Target, a response regulatory domain-containing protein from Entotheonella: MKTRILFVDDEPNLLYGLQRLLRPMREQWEMYFATNGREAMELMQQNPCEVVVTDLFMPEQEGLETIMALRLKHPDTKIVAISGGGYQSKFTRALDIATKIVATSTLQKPFSSQQMIHVLQEVIHV

Starting minibinder, 89 residues: SPDDDDEEIIEFLEFLAEAKEGGWVDALDEIEKKLAEAIGTLSDPEFVSLMKDFLKALRDAKDKDDESQVVKIISFFVKDVVEEKKRNQ

The two are predicted to dock like this:
């Protein structure tokens, strides 16, 4: 039975790139894609995923808000937060730390396909 | 000073992230001590209020021995801190 994974990022081209990057896992993972937190929550209601990957660099702390909504509504879902590294301000530093507190795991950009696959395989077995 | 507040808040958040690995319930006494210290040094009344509310909630959850409530309280606190810093940037 395939593990369901939802990827959330406001850049559709990045989501398409992830789909191509992770194609070797298509026999093990069923992948879903959303461009914002609202769409992600709708998808989760219709297609409950075991893992959600969300990018912190979505505008206006939407990534953190999505993580908090997921923890409340889908408490068994594992959450991987993507961080860009490099702190531009005290706000972005605080956002990054808060996300490490509330997410299951984090993955820092830049990352390879092997790093993403490894992180996802680890959180699936938690 | 507002700049001193920012560093104190960031240091406290880093402590919470660090304590997560050993389990927040096991670190509650130290979390309370660092939280009370931060309250005493912060100048921004909005952050002082957030920290005081957090301390009160943590003490209540500790008295009830409610681990899941501790996790929720910490999670909402860090979200509230980020929201307040966004308003101040």
């Amino acid at each position: 039975m395939k593990t369901r994974i939802l990827f959330v990022d406001d850049e559709p081209n990045l989501l398409y790139g992830l789909q191509r990057l992770l194609r070797p896992m298509r026999e093990q993972w069923e992948m879903y894609f959303a461009t914002n937190g609202r769409e992600a929550m709708e998808l989760m209601q219709q297609n409950p995923c075991e893992v959600v990957v969300t990018d912190l660099f979505m505008p206006e702390q939407e990534g953190l808000e999505t993580i908090m909504a997921l923890r409340l509504k889908h408490p068994d879902t594992k959450i991987v937060a993507i961080s860009g590294g490099g702190y531009q301000s005290k706000f972005t530093r605080a956002l990054d730390i808060a996300t490490k507190i509330v997410a299951t795991s984090t993955l820092q950009k830049p990352f390879s396909s092997q790093q993403m696959i490894h992180v996802l395989q680890e959180v699936i077995h938690v | 000073s507002p700049d001193d507040d920012d560093e104190e808040i960031i240091e406290f958040l880093e402590f919470l992230a660090e304590a997560k690995e050993g389990g927040w319930v096991d670190a509650l006494d130290e979390i309370e001590k660092k939280l009370a210290e931060a309250i005493g040094t912060l100048s921004d009344p909005e952050f002082v209020s957030l920290m005081k509310d957090f301390l009160k909630a943590l003490r209540d959850a500790k008295d009830k021995d409610d681990e899941s409530q501790v996790v929720k309280i910490i999670s909402f606190f860090v979200k509230d801190v980020v929201e307040e810093k966004k308003r101040n940037q």

The site was a largely helical face of the target, with hydrophobic L64, M68, L72, F91, A94, L95, I97, A98 and I101 bordered by charged E65, R71, K90 and R93. The binder met it mainly through helices 1 and 4. All structures and binding changes here were computed, and none was measured in the lab. Each mutant was built on the baseline, the best design so far, and changed positions always refer to the binder.

When D to N at position 6, E to I at 14 and E to N at 83 were introduced, the predicted complex was weaker. N6 still touched target K90, and N83 traded a like-charge approach to target E65 for a hydrogen bond to Q61. I14 kept target I97 but could not form the salt bridge to R93, a loss that may have outweighed that gain.

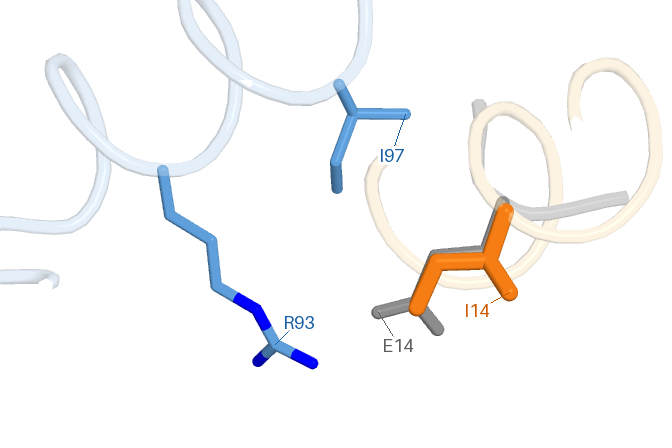
E to I at binder position 14 beside target R93 and I97, with the old side chain gray, the new one orange and target residues blue. Throughout, dashed lines are the polar contacts of just the one model drawn; only those that persist from model to model count as bonds in the text.

Changing L to K at position 13, K to I at 20 and V to Q at 71 left the modelled hold far looser, with no reliable placement of the binder. L13 had rested on target A94 and I97, K20 had hydrogen-bonded to the target backbone at K100, I101 and A103, and V71 had only grazed target R71. A charge on a hydrophobic patch and a missing hydrogen-bond donor were both plausible causes.

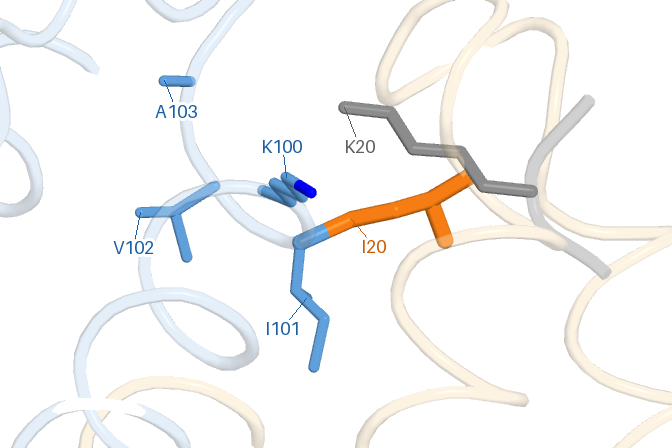
K to I at binder position 20, with target K100, I101, V102 and A103.

The next mutant, L to V at position 16, S to F at 75 and Q to M at 89, weakened predicted binding. V16 settled against target I101, and M89 kept F91. F75 reached target V102 and lay against R71, but gave up the serine's hydrogen bond to R71 and its contact with M68. Binder L13, A17 and K20 also lost contacts, suggesting that helix 1 sat less well.

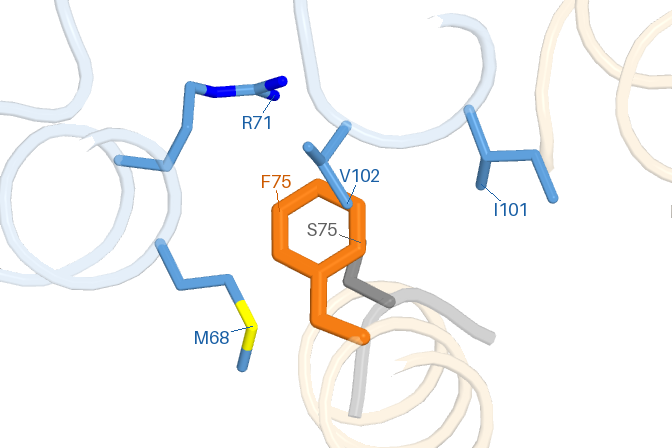
S to F at binder position 75, with target M68, R71, I101 and V102.

Changing I to V at position 10 and E to S at 14 lowered the binder's expected potency. I10 had covered target R93, A94 and I97, whereas V10 reached only R93. S14 lost the salt bridge to R93 and hardly met I97. Shortening both side chains probably left this stretch of the target poorly covered.

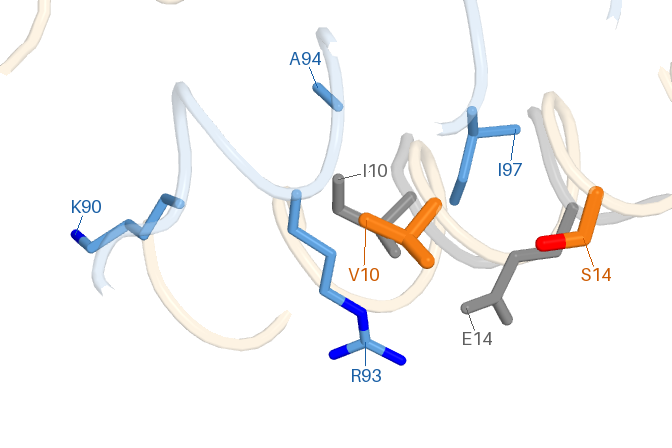
I to V at binder position 10 and E to S at 14, with target K90, R93, A94 and I97.

With L to R at position 13 and V to E at 82, the predicted complex was far weaker and had no dependable arrangement. L13 had lain on target A94 and I97, and V82 among L64, F91 and L95. Burying a charge costs its favorable contacts with water, so either change could have been responsible.

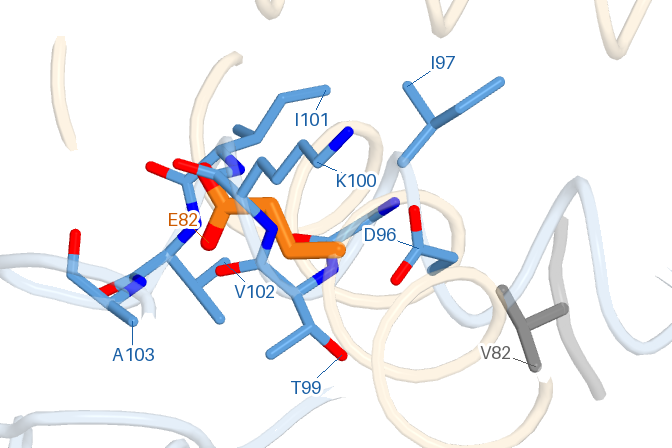
V to E at binder position 82, overlaid on the earlier design's pose, with target residues D96 through A103.

Changing D to K at position 3 and I to L at 10 left the computed hold about as it was. D3 had only brushed target K90, and K3 had no steady partner. L10 kept target R93 and A94 and exchanged I97 for K90, so a similarly sized hydrocarbon seemed acceptable. The baseline was kept.

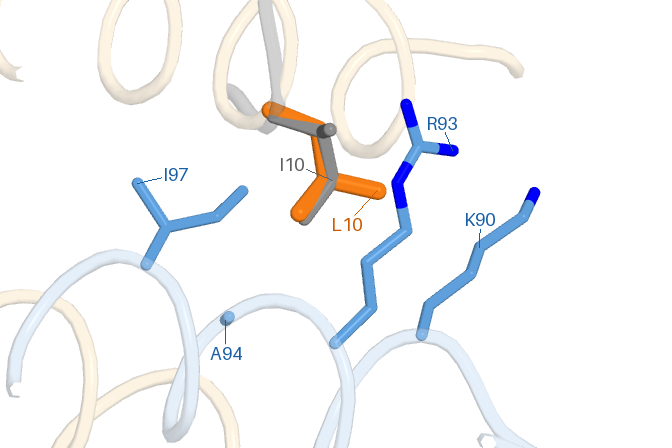
I to L at binder position 10, with target K90, R93, A94 and I97.

A helix 4 and tail mutant, F to L at position 76, K to Q at 86 and Q to F at 89, weakened predicted binding. L76 kept target M68 but no longer reached L72. Q86 added a hydrogen bond to target Q61 and F89 added K90, both retaining F91. These gains apparently did not offset the smaller side chain at 76 and losses elsewhere, including binder V82 on target L95.

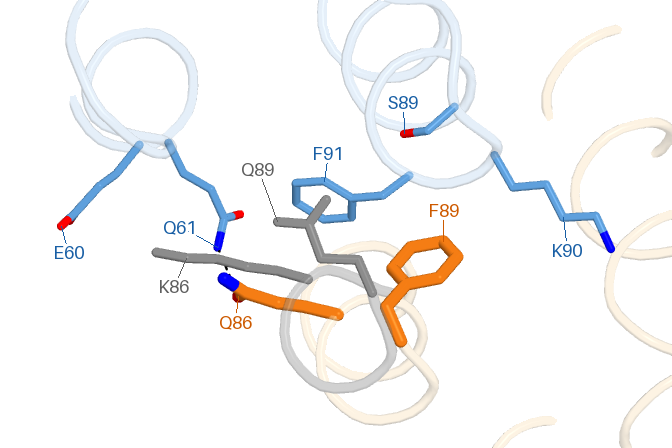
K to Q at binder position 86 and Q to F at 89, with target E60, Q61, S89, K90 and F91.

Changing I to E at position 10 and L to F at 13 made for a binder predicted to be less potent. E10 formed a salt bridge with target R93 but left A94 and I97. F13 moved off target A94 toward A98 and I101, while binder A17 lost I101. The new ion pair seemed a poor trade for the original hydrophobic fit.

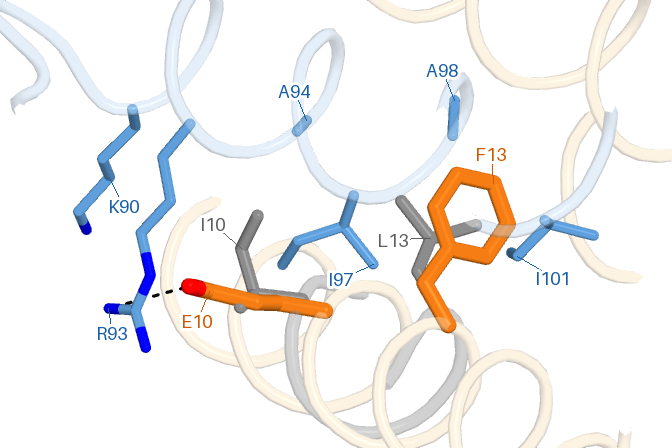
L to F at binder position 13 and I to E at 10, with target K90, R93, A94, I97, A98 and I101.

When A to V at position 17 and E to G at 83 went in, the modelled complex was essentially no different. V17 touched target I101 as alanine had, and G83 removed the negative charge near target E65. Any benefit may have been cancelled by glycine's poor fit in a helix. Neither change was carried forward.

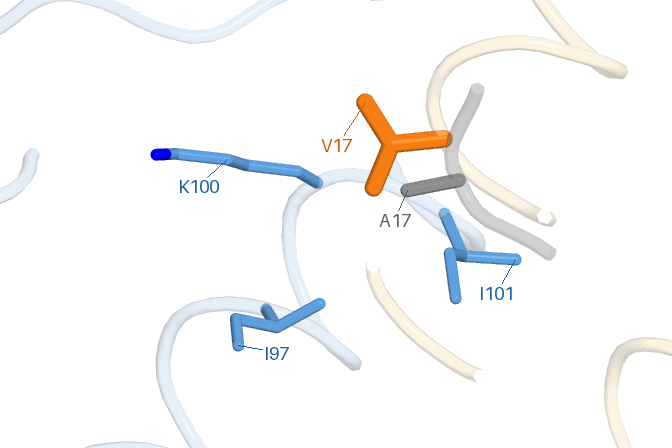
A to V at binder position 17, with target I97, K100 and I101.

Changing L to W at position 13 and Q to M at 89 left the predicted hold far looser. M89 stayed on target F91, and W13 added A98 and I101 to the leucine's A94 and I97. However, binder A17 lost target I101, and binder D6 and K85 lost K90. The bulky ring may have propped helix 1 away from the surface.

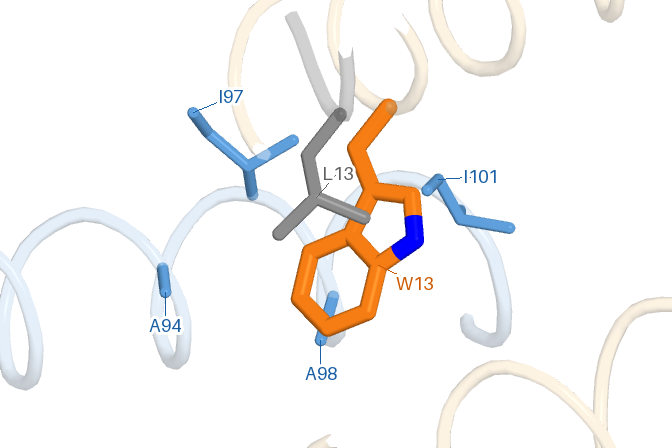
L to W at binder position 13, with target A94, I97, A98 and I101.

A helix 1 pair, E to K at position 14 and K to R at 20, greatly weakened predicted binding. K14 replaced the salt bridge to target R93 with a like-charge approach. R20 preserved the lysine's backbone hydrogen bonds but came close to target R71. Repulsion at both spots was a likely explanation.

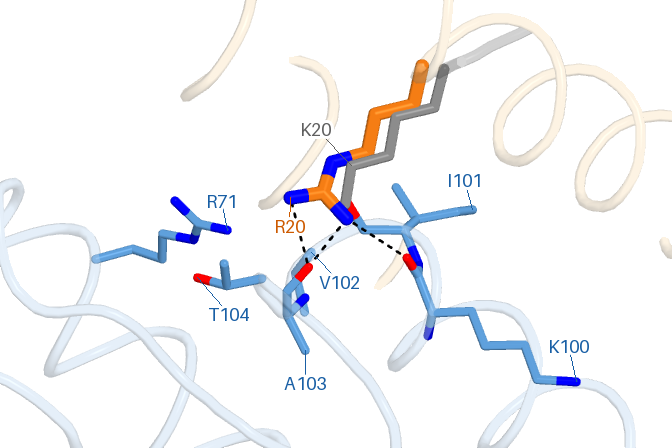
K to R at binder position 20, with target R71 and K100 through T104.

Changing E to K at position 14 and S to G at 75 reduced the binder's expected potency. K14 again faced target R93, while G75 lost the hydrogen bond to target R71 and barely reached M68. The drop was smaller than when K14 accompanied R20, hinting that R20 had carried a cost of its own.

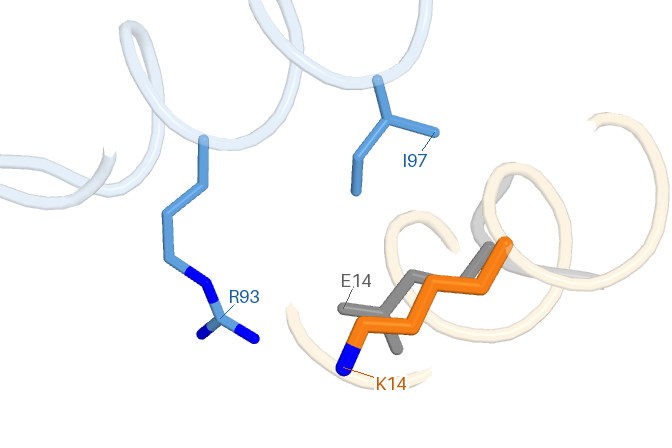
E to K at binder position 14, with target R93 and I97.

When E to D at position 7, I to T at 10 and K to Y at 86 were combined, the predicted complex was far weaker. Y86 retained target F91, but D7 lost the glutamate's faint contact with K90 and R93, and the smaller, polar T10 only skimmed R93 and I97. Binder L13 also lost target A94 and I97, suggesting that helix 1 had come loose.

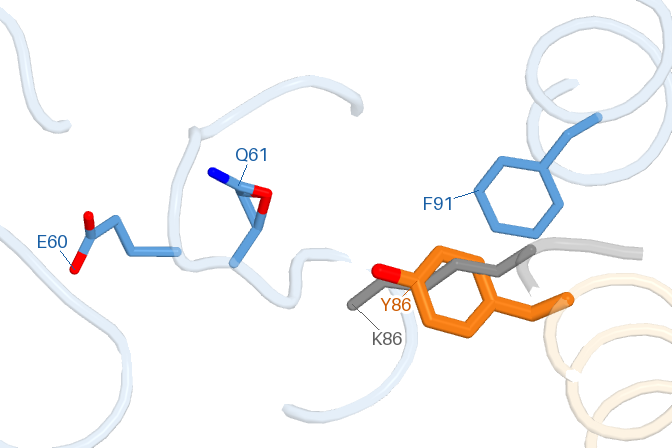
K to Y at binder position 86, with target E60, Q61 and F91.

Changing K to H at position 20 and K to R at 86 left the modelled hold far looser. R86 kept target F91 and gained a hydrogen bond to Q61. H20 lost the backbone hydrogen bonds to target K100, I101 and A103. These residues lie where a helix ends, and the exposed carbonyls probably suited the long, positive lysine better than the shorter histidine.

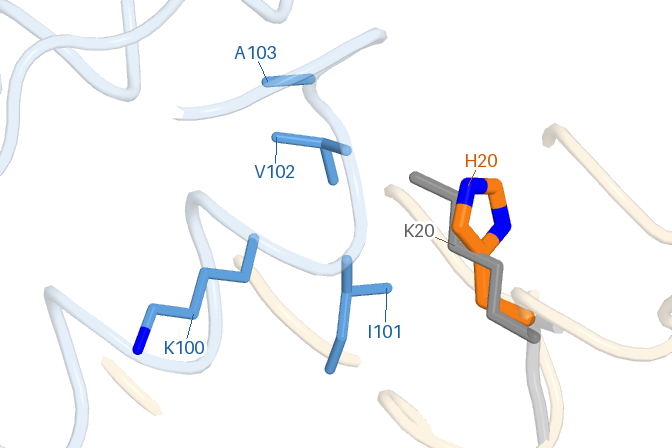
K to H at binder position 20, with target K100, I101, V102 and A103.

Another triple mutant, I to W at position 10, K to W at 86 and Q to V at 89, weakened predicted binding. W10 kept target R93 and A94 but not I97. W86 spread from target F91 onto K90 and A94, while V89 let go of F91. Binder L13 slid from target A94 toward I101, so the large rings may have shifted the fit.

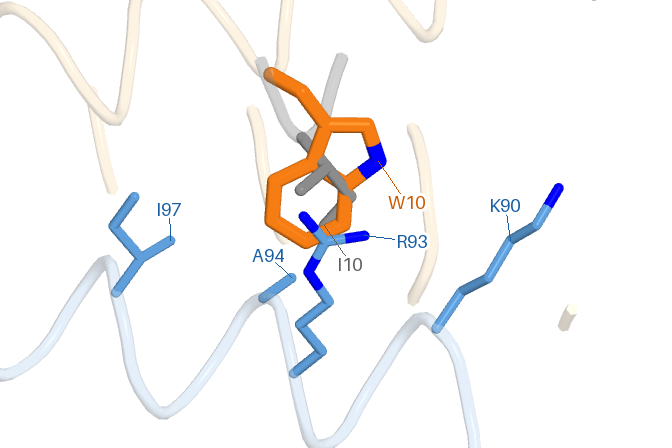
I to W at binder position 10, with target K90, R93, A94 and I97.

Changing L to M at position 13, K to A at 20 and K to I at 86 rendered the binder far less potent in the prediction. M13 exchanged target A94 for A98, and I86 stayed on F91. A20 had no lasting target contact, and losing the lysine's backbone hydrogen bonds was the likeliest cause, though it was not isolated.

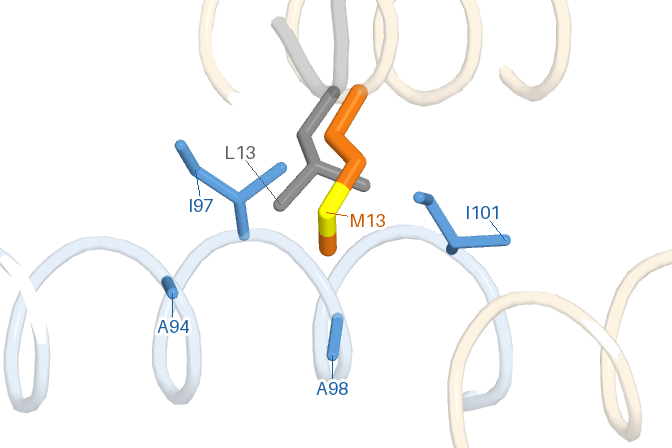
L to M at binder position 13, with target A94, I97, A98 and I101.

When P to A at position 45, K to L at 72 and S to Y at 75 were introduced, the predicted complex was tighter. Positions 45 and 72 had no steady target contact before or after. Y75 gave up the serine's hydrogen bond but lay across target M68, R71 and V102, whereas the earlier F75 had missed M68. This wider coverage may have helped, although the companion changes differed and could have acted through the binder's fold. All three changes entered the new baseline.

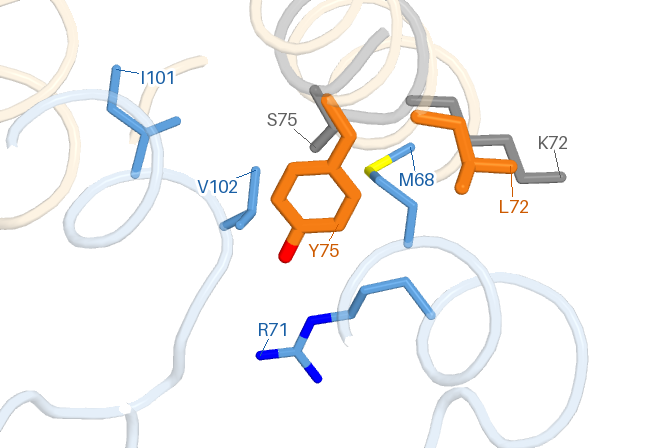
S to Y at binder position 75 and K to L at 72, with target M68, R71, I101 and V102.

Changing K to Y at position 79 and K to F at 85 left the predicted hold tighter than that of the new baseline. K79 had touched only target M68, while Y79 covered L64, E65 and M68. K85 had touched only target A94, while F85 covered K90, F91 and A94. The rings probably buried more hydrophobic surface, enough to offset binder I10 leaving target A94 and I97 and binder E14 losing its salt bridge to R93. Both changes were kept.

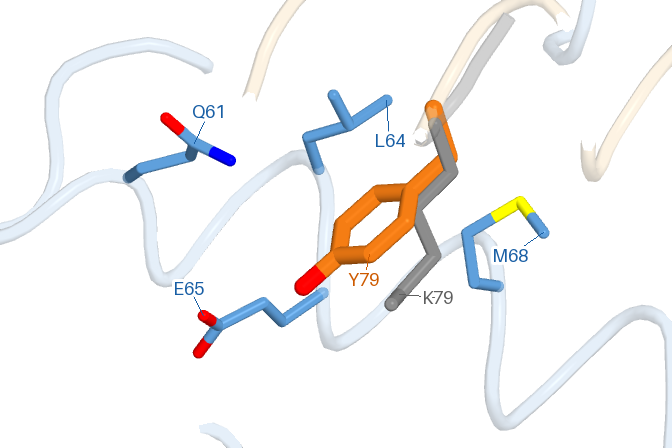
K to Y at binder position 79, with target Q61, L64, E65 and M68.

That mutant was the overall best, carrying A45, L72, Y75, Y79 and F85. It was predicted to bind far better than the start, with a confidently modelled interface.

Final sequence: SPDDDDEEIIEFLEFLAEAKEGGWVDALDEIEKKLAEAIGTLSDAEFVSLMKDFLKALRDAKDKDDESQVVLIIYFFVYDVVEEFKRNQ

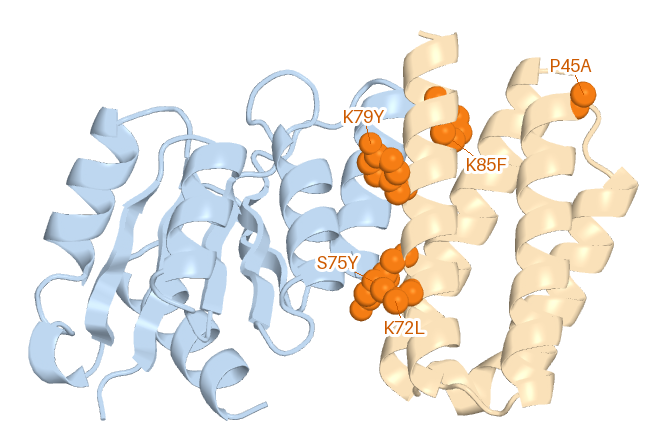
The whole final complex, with the target pale blue, the binder pale orange and side chains that differ from the start as orange spheres.

The predictions favored broad hydrophobic coverage from binder helix 4: tyrosines at 75 and 79 around target M68, F76 on target M68 and L72, and phenylalanine at 85 beside target F91. Between them sat small aliphatic side chains, V78 on target A98 and I101 and V82 among L64, F91, A94 and L95. On helix 1 they favored isoleucine or leucine at 10, leucine at 13 against target A94 and I97, and lysine at 20 reaching the target backbone at K100, I101 and A103. Acidic residues suited target K90 and R93, which in the final model paired with binder D3, D6 and E7, so the particular salt bridge from E14 appeared dispensable.

The predictions disfavored charge at binder positions 13 and 82, bulky rings or short side chains at 10, aromatics at 13, positive charge at 14 and every replacement tried for K20. Swapping K86 never came with a predicted gain, even when it added contacts. Because changes were always made in groups, these preferences remained inferences about each position.